Researcher: The target is the copper chaperone CopZ: MQVFNVQGMSCGHCVKAITQALQAKDPAASVRIDLAAKEVGVESTLTVDQVIAAISEEGYDVKVA

The starting antibody Fv is: VH: QVQLVQSGAEVKKPGSSVKVSCKASGGSLSDFGISWVRQAPGQGLEWMGWIKPIIDVANYAQKFQGRVIITADESSNTAYMELNSLKSEDTAVYYCAKNPFLEEDGDRYEVSSYLDIWGQGTMVTVSS VL: DIVLTQTPLSLPVSLGDQASISCRSSQSLLDIFGVYRLHWYLQKPGQSPKLLIYKASNRASGVPDRFSGSGSGTDFTLKISRVEAEDLGVYFCSQSTSPLSYTFGAGTKLELK

Co-folded model of the target and the binder:
């Protein structure tokens, strides 16, 4: 599992946008998001850089946790 | 509140195709996914694949790859399952079922995979 | 592929009995987030399946508390504390640890003696 710290997530819309962006690139991606911890957990075929790019393209600051 | 209503029963010949519709009401296909599950007479349940219309992605069980096509038309709020090259062993009731997009538990969210709302089923009979 | 083995395949009961249905998986159903993606469905005669229990132990909306799910790893159980006539039908367990690995057990028919 890859875990990322993501700033700027404040509501369910953010969760939906991030999840959709990841699943568009890997339809089998498993995603978990914790708004309080500002964490996104991803299990997929995507590389770390691909995950960061997908989340960044949605307008969030993201780094490896 | 979401309801799924499927098209009527069909009788098909071997080698032909069938396309079953699944119309949603009480909710939009942009908010959830649709899985297709079949049940042969007297048999158990067999998952065929799903579609997530909002991202225009479909995924298929390996057994059905190359024979099944799952699509959606958001303007009519309807999903479709087409099964090609029909054989007698494809005789079954075909169900559509809703996958919630996300499951919420406080501040935690995760991708959902269970099927919470099911259509009434469509009997497809393949006979020579 | 993950295989789910349900036992028994047929469970004759009297109304008011306790009932217990087992689902065993060929491999652990614990996902990387610590969740058991094992679900239970009830198909009443002539009806579509309905979700009963999700993620091993959570009752779906409107499901009476006489239904309970438990288990971990590879072994899961559905219990009915007092069987009512409306509970008769076929119970299926299902796993969804991967979008490409959805499977169902063969079903357990709960029927009157």
């Amino acid at each position: 599992m890859q875990v990322f710290n993501v700033q700027g997530m404040s509501c369910g819309h953010c969760v939906k946008a991030i999840t959709q962006a990841l699943q568009a690139k890997d339809p089998a991606a498993s995603v978990r998001i914790d708004l309080a911890a500002k964490e996104v957990g991803v299990e997929s075929t995507l590389t770390v850089d691909q995950v960061i790019a997908a989340i960044s393209e949605e307008g969030y600051d993201v780094k490896v946790a | 509140q979401v309801q799924l209503v499927q098209s009527g029963a069909e009788v098909k010949k071997p080698g032909s195709s069938v396309k079953v519709s699944c119309k949603a009401s009480g909710g939009s296909l942009s908010d959830f996914g649709i899985s297709w599950v079949r049940q042969a007479p007297g048999q158990g349940l067999e998952w065929m694949g799903w579609i997530k219309p909002i991202i225009d992605v479909a995924n298929y069980a390996q057994k059905f790859q190359g024979r099944v096509i799952i699509t959606a038309d958001e303007s009519s709020n309807t999903a479709y399952m087409e099964l090609n090259s029909l054989k007698s062993e494809d005789t079954a009731v075909y169900y559509c079922a809703k996958n919630p997009f996300l499951e919420e538990d406080g501040d935690r969210y995760e991708v959902s995979s269970y099927l919470d709302i099911w259509g009434q089923g469509t009997m497809v009979t393949v006979s020579s | 592929d993950i295989v789910l083995t349900q036992t028994p395949l047929s469970l004759p009961v009297s109304l008011g009995d306790q009932a217990s249905i087992s689902c065993r998986s060929s491999q652990s159903l614990l996902d990387i987030f610590g969740v058991y993606r094992l679900h239970w469905y009830l198909q009443k005669p002539g009806q579509s399946p309905k979700l009963l229990i999700y993620k091993a132990s959570n009752r779906a909306s409107g499901v009476p508390d006489r239904f309970s799910g438990s288990g971990s790893g590879t072994d899961f159980t559905l219990k009915i504390s007092r069987v009512e006539a409306e509970d008769l039908g076929v119970y299926f367990c299902s796993q969804s640890t991967s979008p490409l690995s959805y499977t169902f057990g063969a079903g357990t028919k709960l029927e009157l003696k």

Where does it sit?

Modeller: CDR-H3 runs along the target's Val31 to Leu35, pairing backbone to backbone, and reaches the helix bearing Val15, Lys16 and Thr19. CDR-H2 covers Gln20 to Pro27, and CDR-L1 meets the sheet near Met1 and Glu43. H: and L: mark the antibody's heavy and light chains, each numbered sequentially; unprefixed residues are the target's. Every structure and binding outcome here comes from computation, not experiment.

Researcher: H:Arg108 forms a salt bridge with Asp34. Suppose someone swapped in H:R108V. Would that be an upgrade?

Modeller: Yes, a predicted upgrade, and it becomes the parent sequence, the best so far. Valine touches Arg32 and Asp34, although the salt bridge disappears, as does one between H:Glu110 and Arg32. Its branched side chain probably suits the extended backbone pairing.

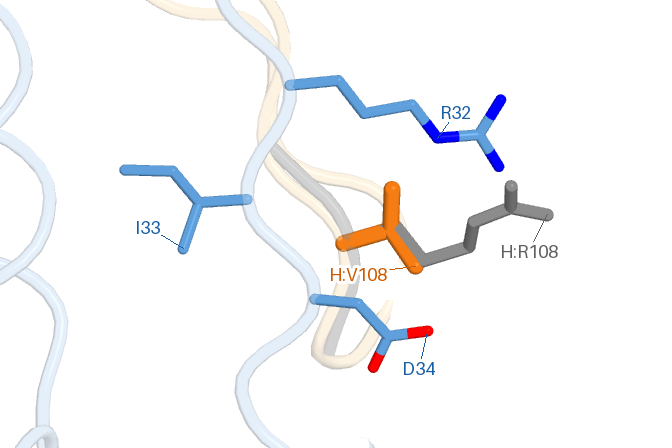
H:R108V beside Arg32, Ile33 and Asp34, with the old side chain gray, the new one orange and target residues blue. These views use one predicted model apiece and draw its polar contacts as dashes; a bond that most other predictions lack is treated as absent in the text.

Researcher: H:Phe101 lies against Lys16, Thr19 and Gln20. Can I order H:F101L without worrying about losing binding?

Modeller: Yes, predicted binding improves, and the substitution is kept. Leucine makes no lasting target contact, while H:Lys52 gains a hydrogen bond to the Pro27 backbone. Removing the ring may let the loops settle better.

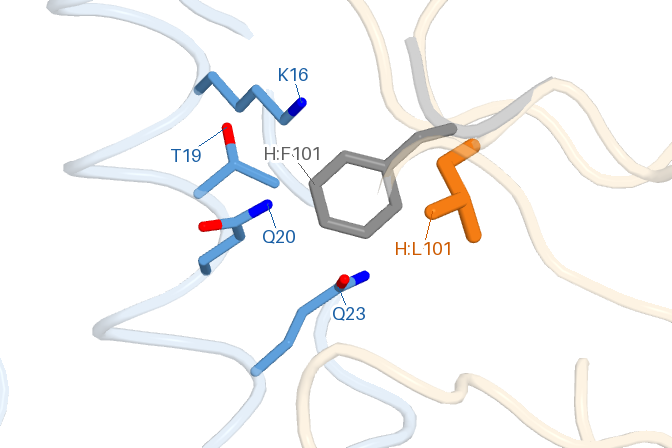
H:F101L with Lys16, Thr19, Gln20 and Gln23.

Researcher: H:Asp107 touches Ala36 and makes a backbone hydrogen bond with Leu35. Assess whether H:D107N damages binding.

Modeller: It doesn't; computed binding is stable, and the parent sequence stays. Asparagine keeps both contacts, suggesting the charge matters little.

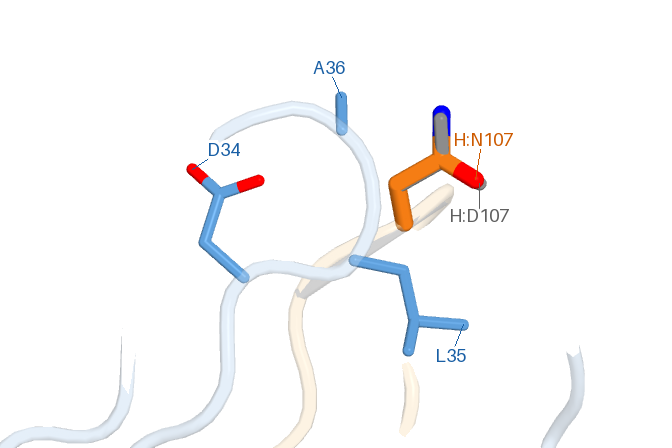
H:D107N with Asp34, Leu35 and Ala36.

Researcher: H:Leu102 rests against Val15, Lys16 and Thr19. Is my colleague right that H:L102F binds more poorly than the parent sequence?

Modeller: Yes, predicted binding is far weaker. Phenylalanine reaches Val15 and Lys16 but loses Thr19, and H:Lys52 trades the Pro27 backbone for Gln23. The flat ring probably fits this helix surface poorly.

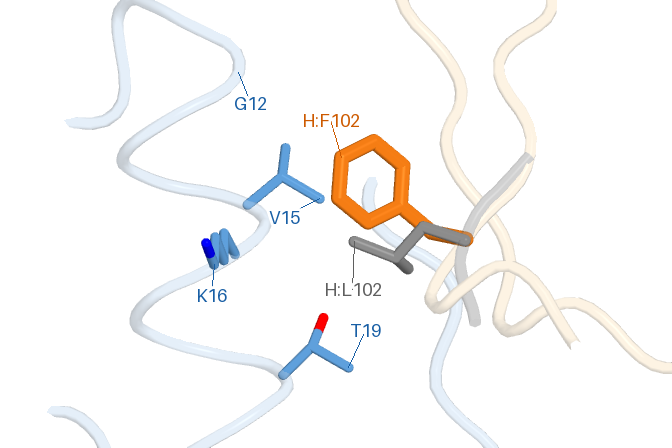
H:L102F with Gly12, Val15, Lys16 and Thr19.

Researcher: Back to H:Asp107, beside Leu35 and Ala36. Would swapping in H:D107S be an upgrade?

Modeller: No, the prediction is more of a wash, so aspartate stays. Serine retains both contacts and adds a hydrogen bond to Asp34, without evident benefit. The backbone seems to do the work here.

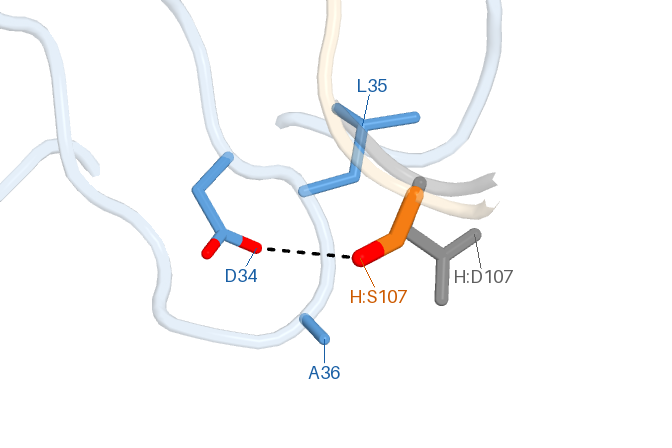
H:D107S with Asp34, Leu35 and Ala36.

Researcher: L:Phe33 spans Met1, Ser30, Val31, Arg32 and Gly41. Can I order L:F33L without losing binding?

Modeller: No, binding is expected to drop. Leucine keeps only Met1 and Arg32. Elsewhere, H:Ile55 loses Ala24 and H:Lys52 gains a bond to Gln23. Covering this face of the sheet apparently takes a broad ring.

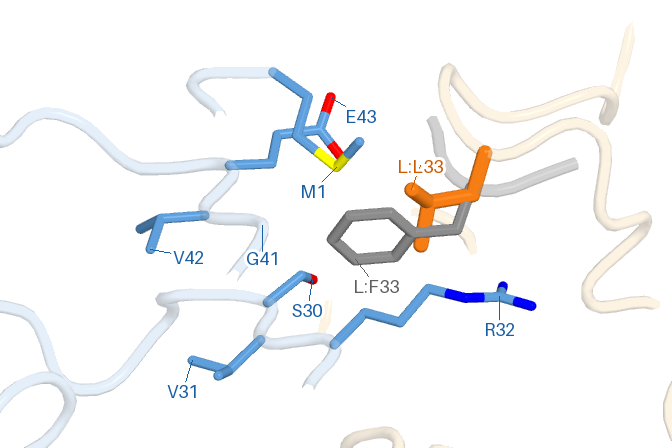
L:F33L with Met1, Ser30, Val31, Arg32, Gly41, Val42 and Glu43.

Researcher: H:Val108 sits against Arg32 and Asp34. Assess whether H:V108P damages binding.

Modeller: It does; predicted binding suffers badly, and no reliable bound arrangement emerges. Proline lacks a backbone NH and restricts the chain's shape, which likely disrupts the pairing on either side.

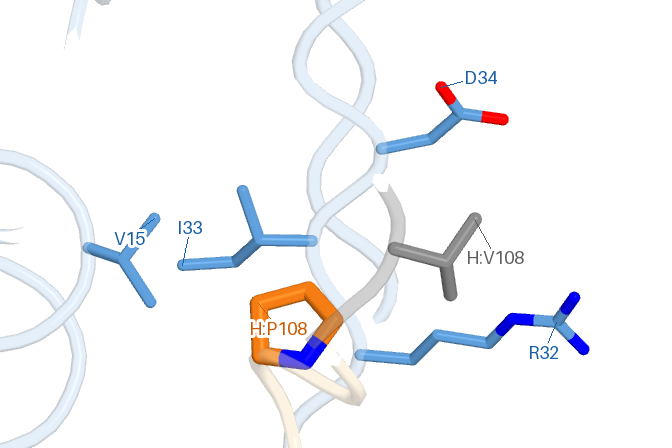
H:V108P laid onto the parent sequence's pose, with Val15, Arg32, Ile33 and Asp34.

Researcher: H:Tyr109 touches Gly12, Val15 and Leu35, and its backbone bonds with Ile33. My colleague expects H:Y109D to bind more poorly. Is that true?

Modeller: Yes, far more poorly by prediction, with no trustworthy placement on the target. Aspartate presumably strips away the ring's packing and puts a charge among nonpolar side chains.

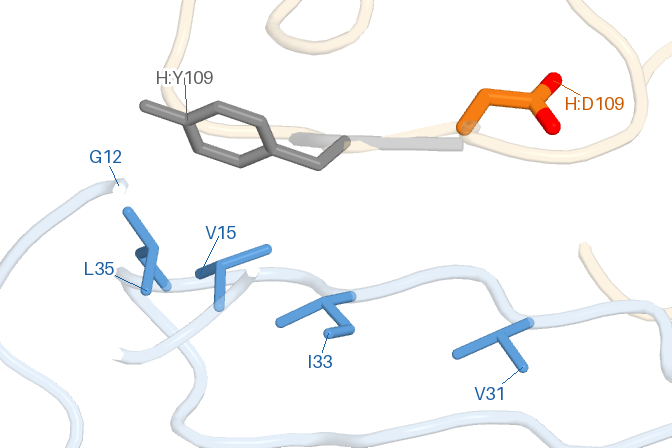
H:Y109D with Gly12, Val15, Val31, Ile33 and Leu35.

Researcher: H:Val111 meets Val31 through both packing and a backbone hydrogen bond. Suppose someone swapped in H:V111Y. An upgrade?

Modeller: No, a large predicted downgrade, and the complex cannot be modelled with confidence. Tyrosine is probably too bulky to fit while the backbones stay paired.

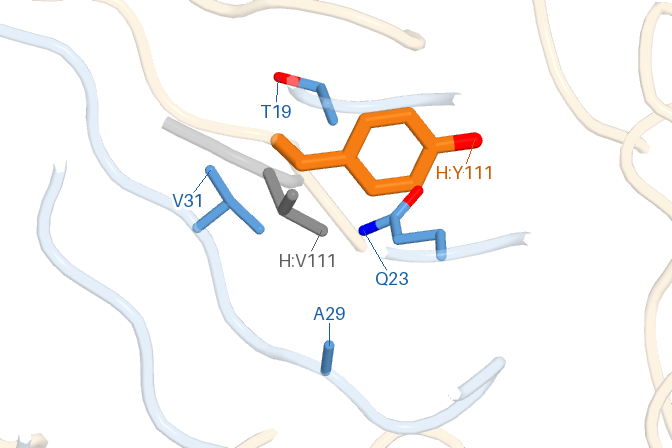
H:V111Y with Thr19, Gln23, Ala29 and Val31.

Researcher: H:Val57 leans against Pro27. Can I safely order H:V57E?

Modeller: No, computed binding falls sharply. Glutamate still touches Pro27, so the contacts alone don't explain it. Holding a charge against that nonpolar ring may be costly.

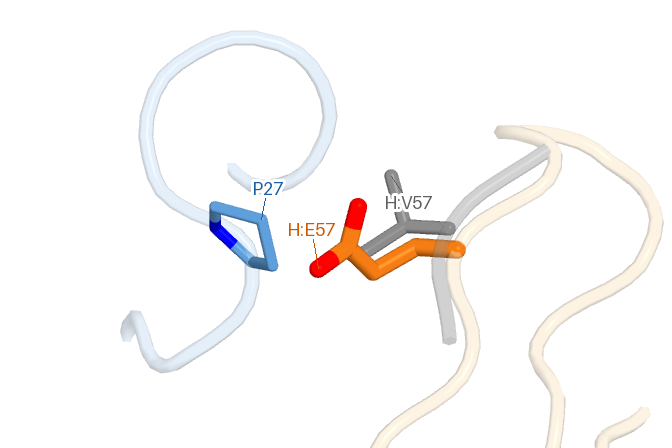
H:V57E with Pro27.

Researcher: Returning to H:Leu102, against Val15, Lys16 and Thr19, assess whether H:L102S damages binding.

Modeller: It does, severely, in the prediction, and no dependable pose remains. Serine is likely too small and polar to cover the patch. Together with phenylalanine, this suggests the position needs both leucine's nonpolar bulk and its shape.

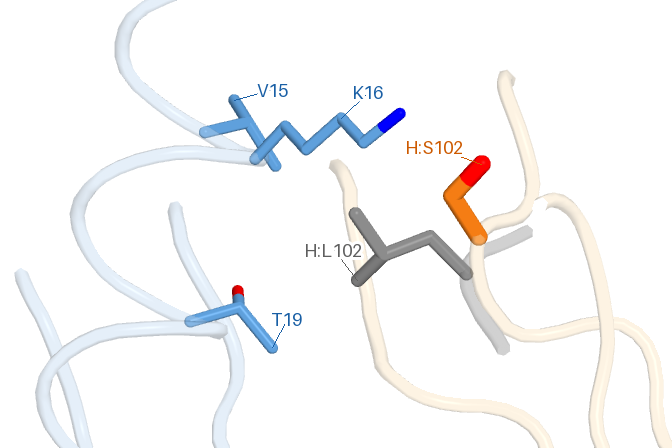
H:L102S with Val15, Lys16 and Thr19.

Researcher: My colleague thinks H:V108Y, replacing the valine against Arg32 and Asp34, binds more poorly than the parent sequence. What is your opinion?

Modeller: The prediction sides with your colleague. Tyrosine touches the same residues, but H:Asp107 loses its backbone bond with Leu35 and its contact with Ala36. The larger side chain may pry that end of the pairing open.

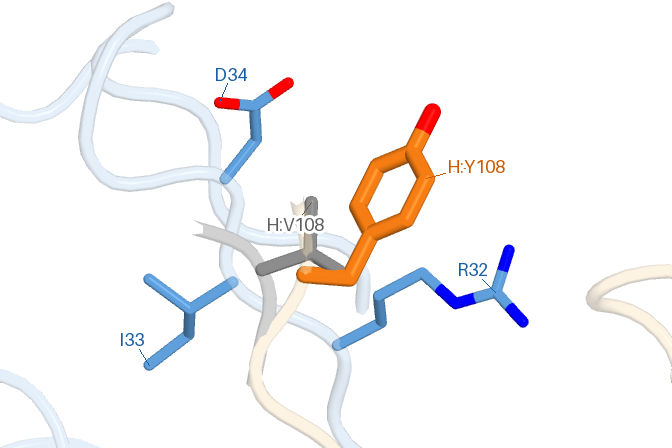
H:V108Y with Arg32, Ile33 and Asp34.

Researcher: H:Ser30 only grazes Lys16. Would H:S30D be an upgrade?

Modeller: No, predicted binding is about the same, so serine stays. Aspartate also just brushes Lys16, probably too distant for the opposite charges to help.

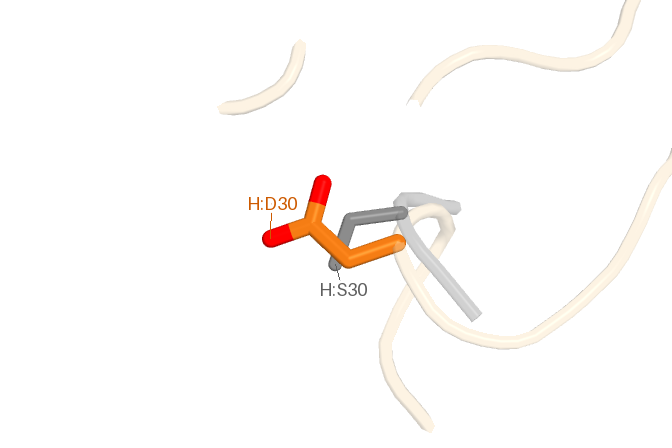
H:S30D, with no target residue close enough to be drawn.

Researcher: H:Val111 again, nestled against Val31 and paired with its backbone. Can I order H:V111G without losing binding?

Modeller: No, expect a steep drop, with no convincing bound structure. Glycine could still make the backbone bond, but it removes the packing and loosens the chain. With tyrosine also faring badly, a compact nonpolar side chain seems necessary.

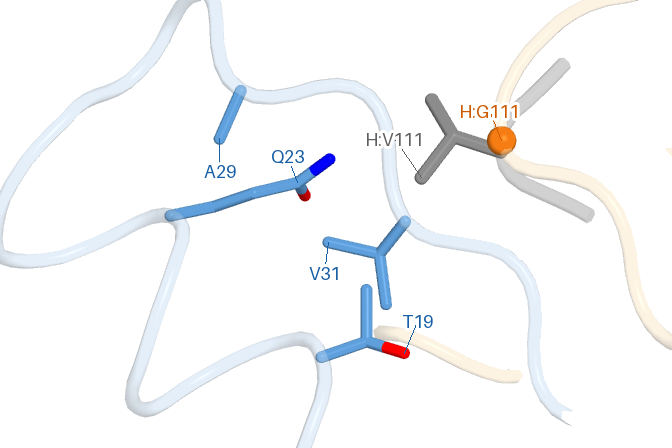
H:V111G with Thr19, Gln23, Ala29 and Val31.

Researcher: L:Ile32 contacts Met1 and Glu43. Assess whether L:I32A damages binding.

Modeller: It doesn't; modelled binding improves, and this candidate becomes the parent sequence. Alanine keeps Glu43 and gives up Met1, while neighbouring L:Phe33 now reaches Glu43 too. Trimming the side chain may let that ring seat more fully.

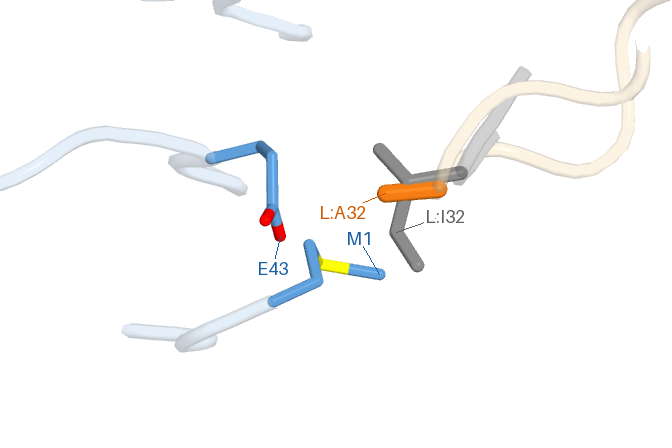
L:I32A with Met1 and Glu43.

Researcher: H:Lys52 hydrogen-bonds to the Pro27 backbone. Is it true, as my colleague thinks, that H:K52I binds more poorly?

Modeller: Yes, predicted binding is much weaker. Isoleucine touches Gln23 but its side chain cannot donate a hydrogen bond, and L:Phe33 loses Glu43. Losing that polar anchor may shift the antibody on the target.

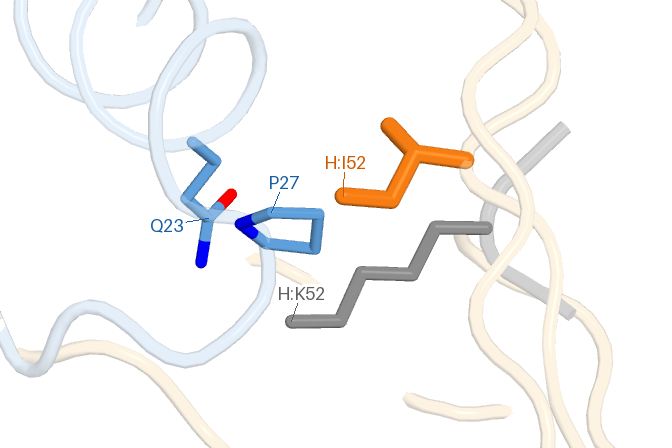
H:K52I with Gln23 and Pro27.

Researcher: Which candidate is best overall?

Modeller: H:R108V+H:F101L+L:I32A, with a confidently modelled interface and far better predicted binding than the start: VH: QVQLVQSGAEVKKPGSSVKVSCKASGGSLSDFGISWVRQAPGQGLEWMGWIKPIIDVANYAQKFQGRVIITADESSNTAYMELNSLKSEDTAVYYCAKNPLLEEDGDVYEVSSYLDIWGQGTMVTVSS VL: DIVLTQTPLSLPVSLGDQASISCRSSQSLLDAFGVYRLHWYLQKPGQSPKLLIYKASNRASGVPDRFSGSGSGTDFTLKISRVEAEDLGVYFCSQSTSPLSYTFGAGTKLELK

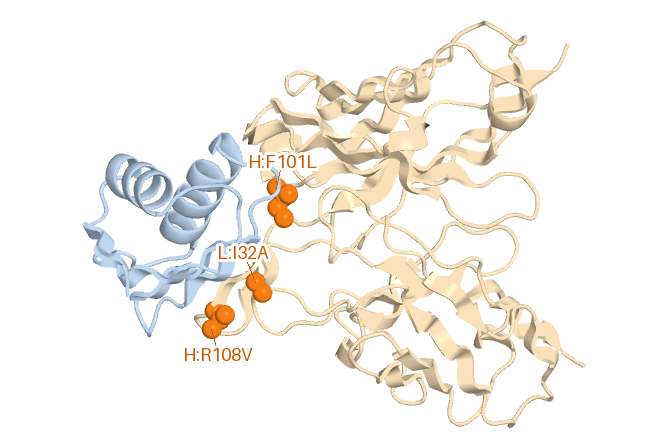
The whole final complex, with the target pale blue, the binder pale orange and side chains that differ from the start as orange spheres.

Researcher: What does CopZ want from a binder?

Modeller: The predictions favor a CDR-H3 that pairs with the backbone of Val31, Ile33 and Leu35. Along it they prefer compact valines at H:108 and H:111 and tyrosine at H:109, while H:107 accepts aspartate, asparagine or serine. Around that core they favor leucine at H:102 against the helix, phenylalanine at L:33 across the sheet, and, near Pro27, nonpolar valine at H:57 and hydrogen-bonding lysine at H:52.

More contact is not always better: smaller residues are preferred at H:101 and L:32, and the salt bridge to Asp34 is dispensable. The predictions argue against proline or glycine in the paired stretch, rings at H:102, H:108 or H:111, negative charge at H:57 or H:109, and shrinking H:Leu102 or L:Phe33.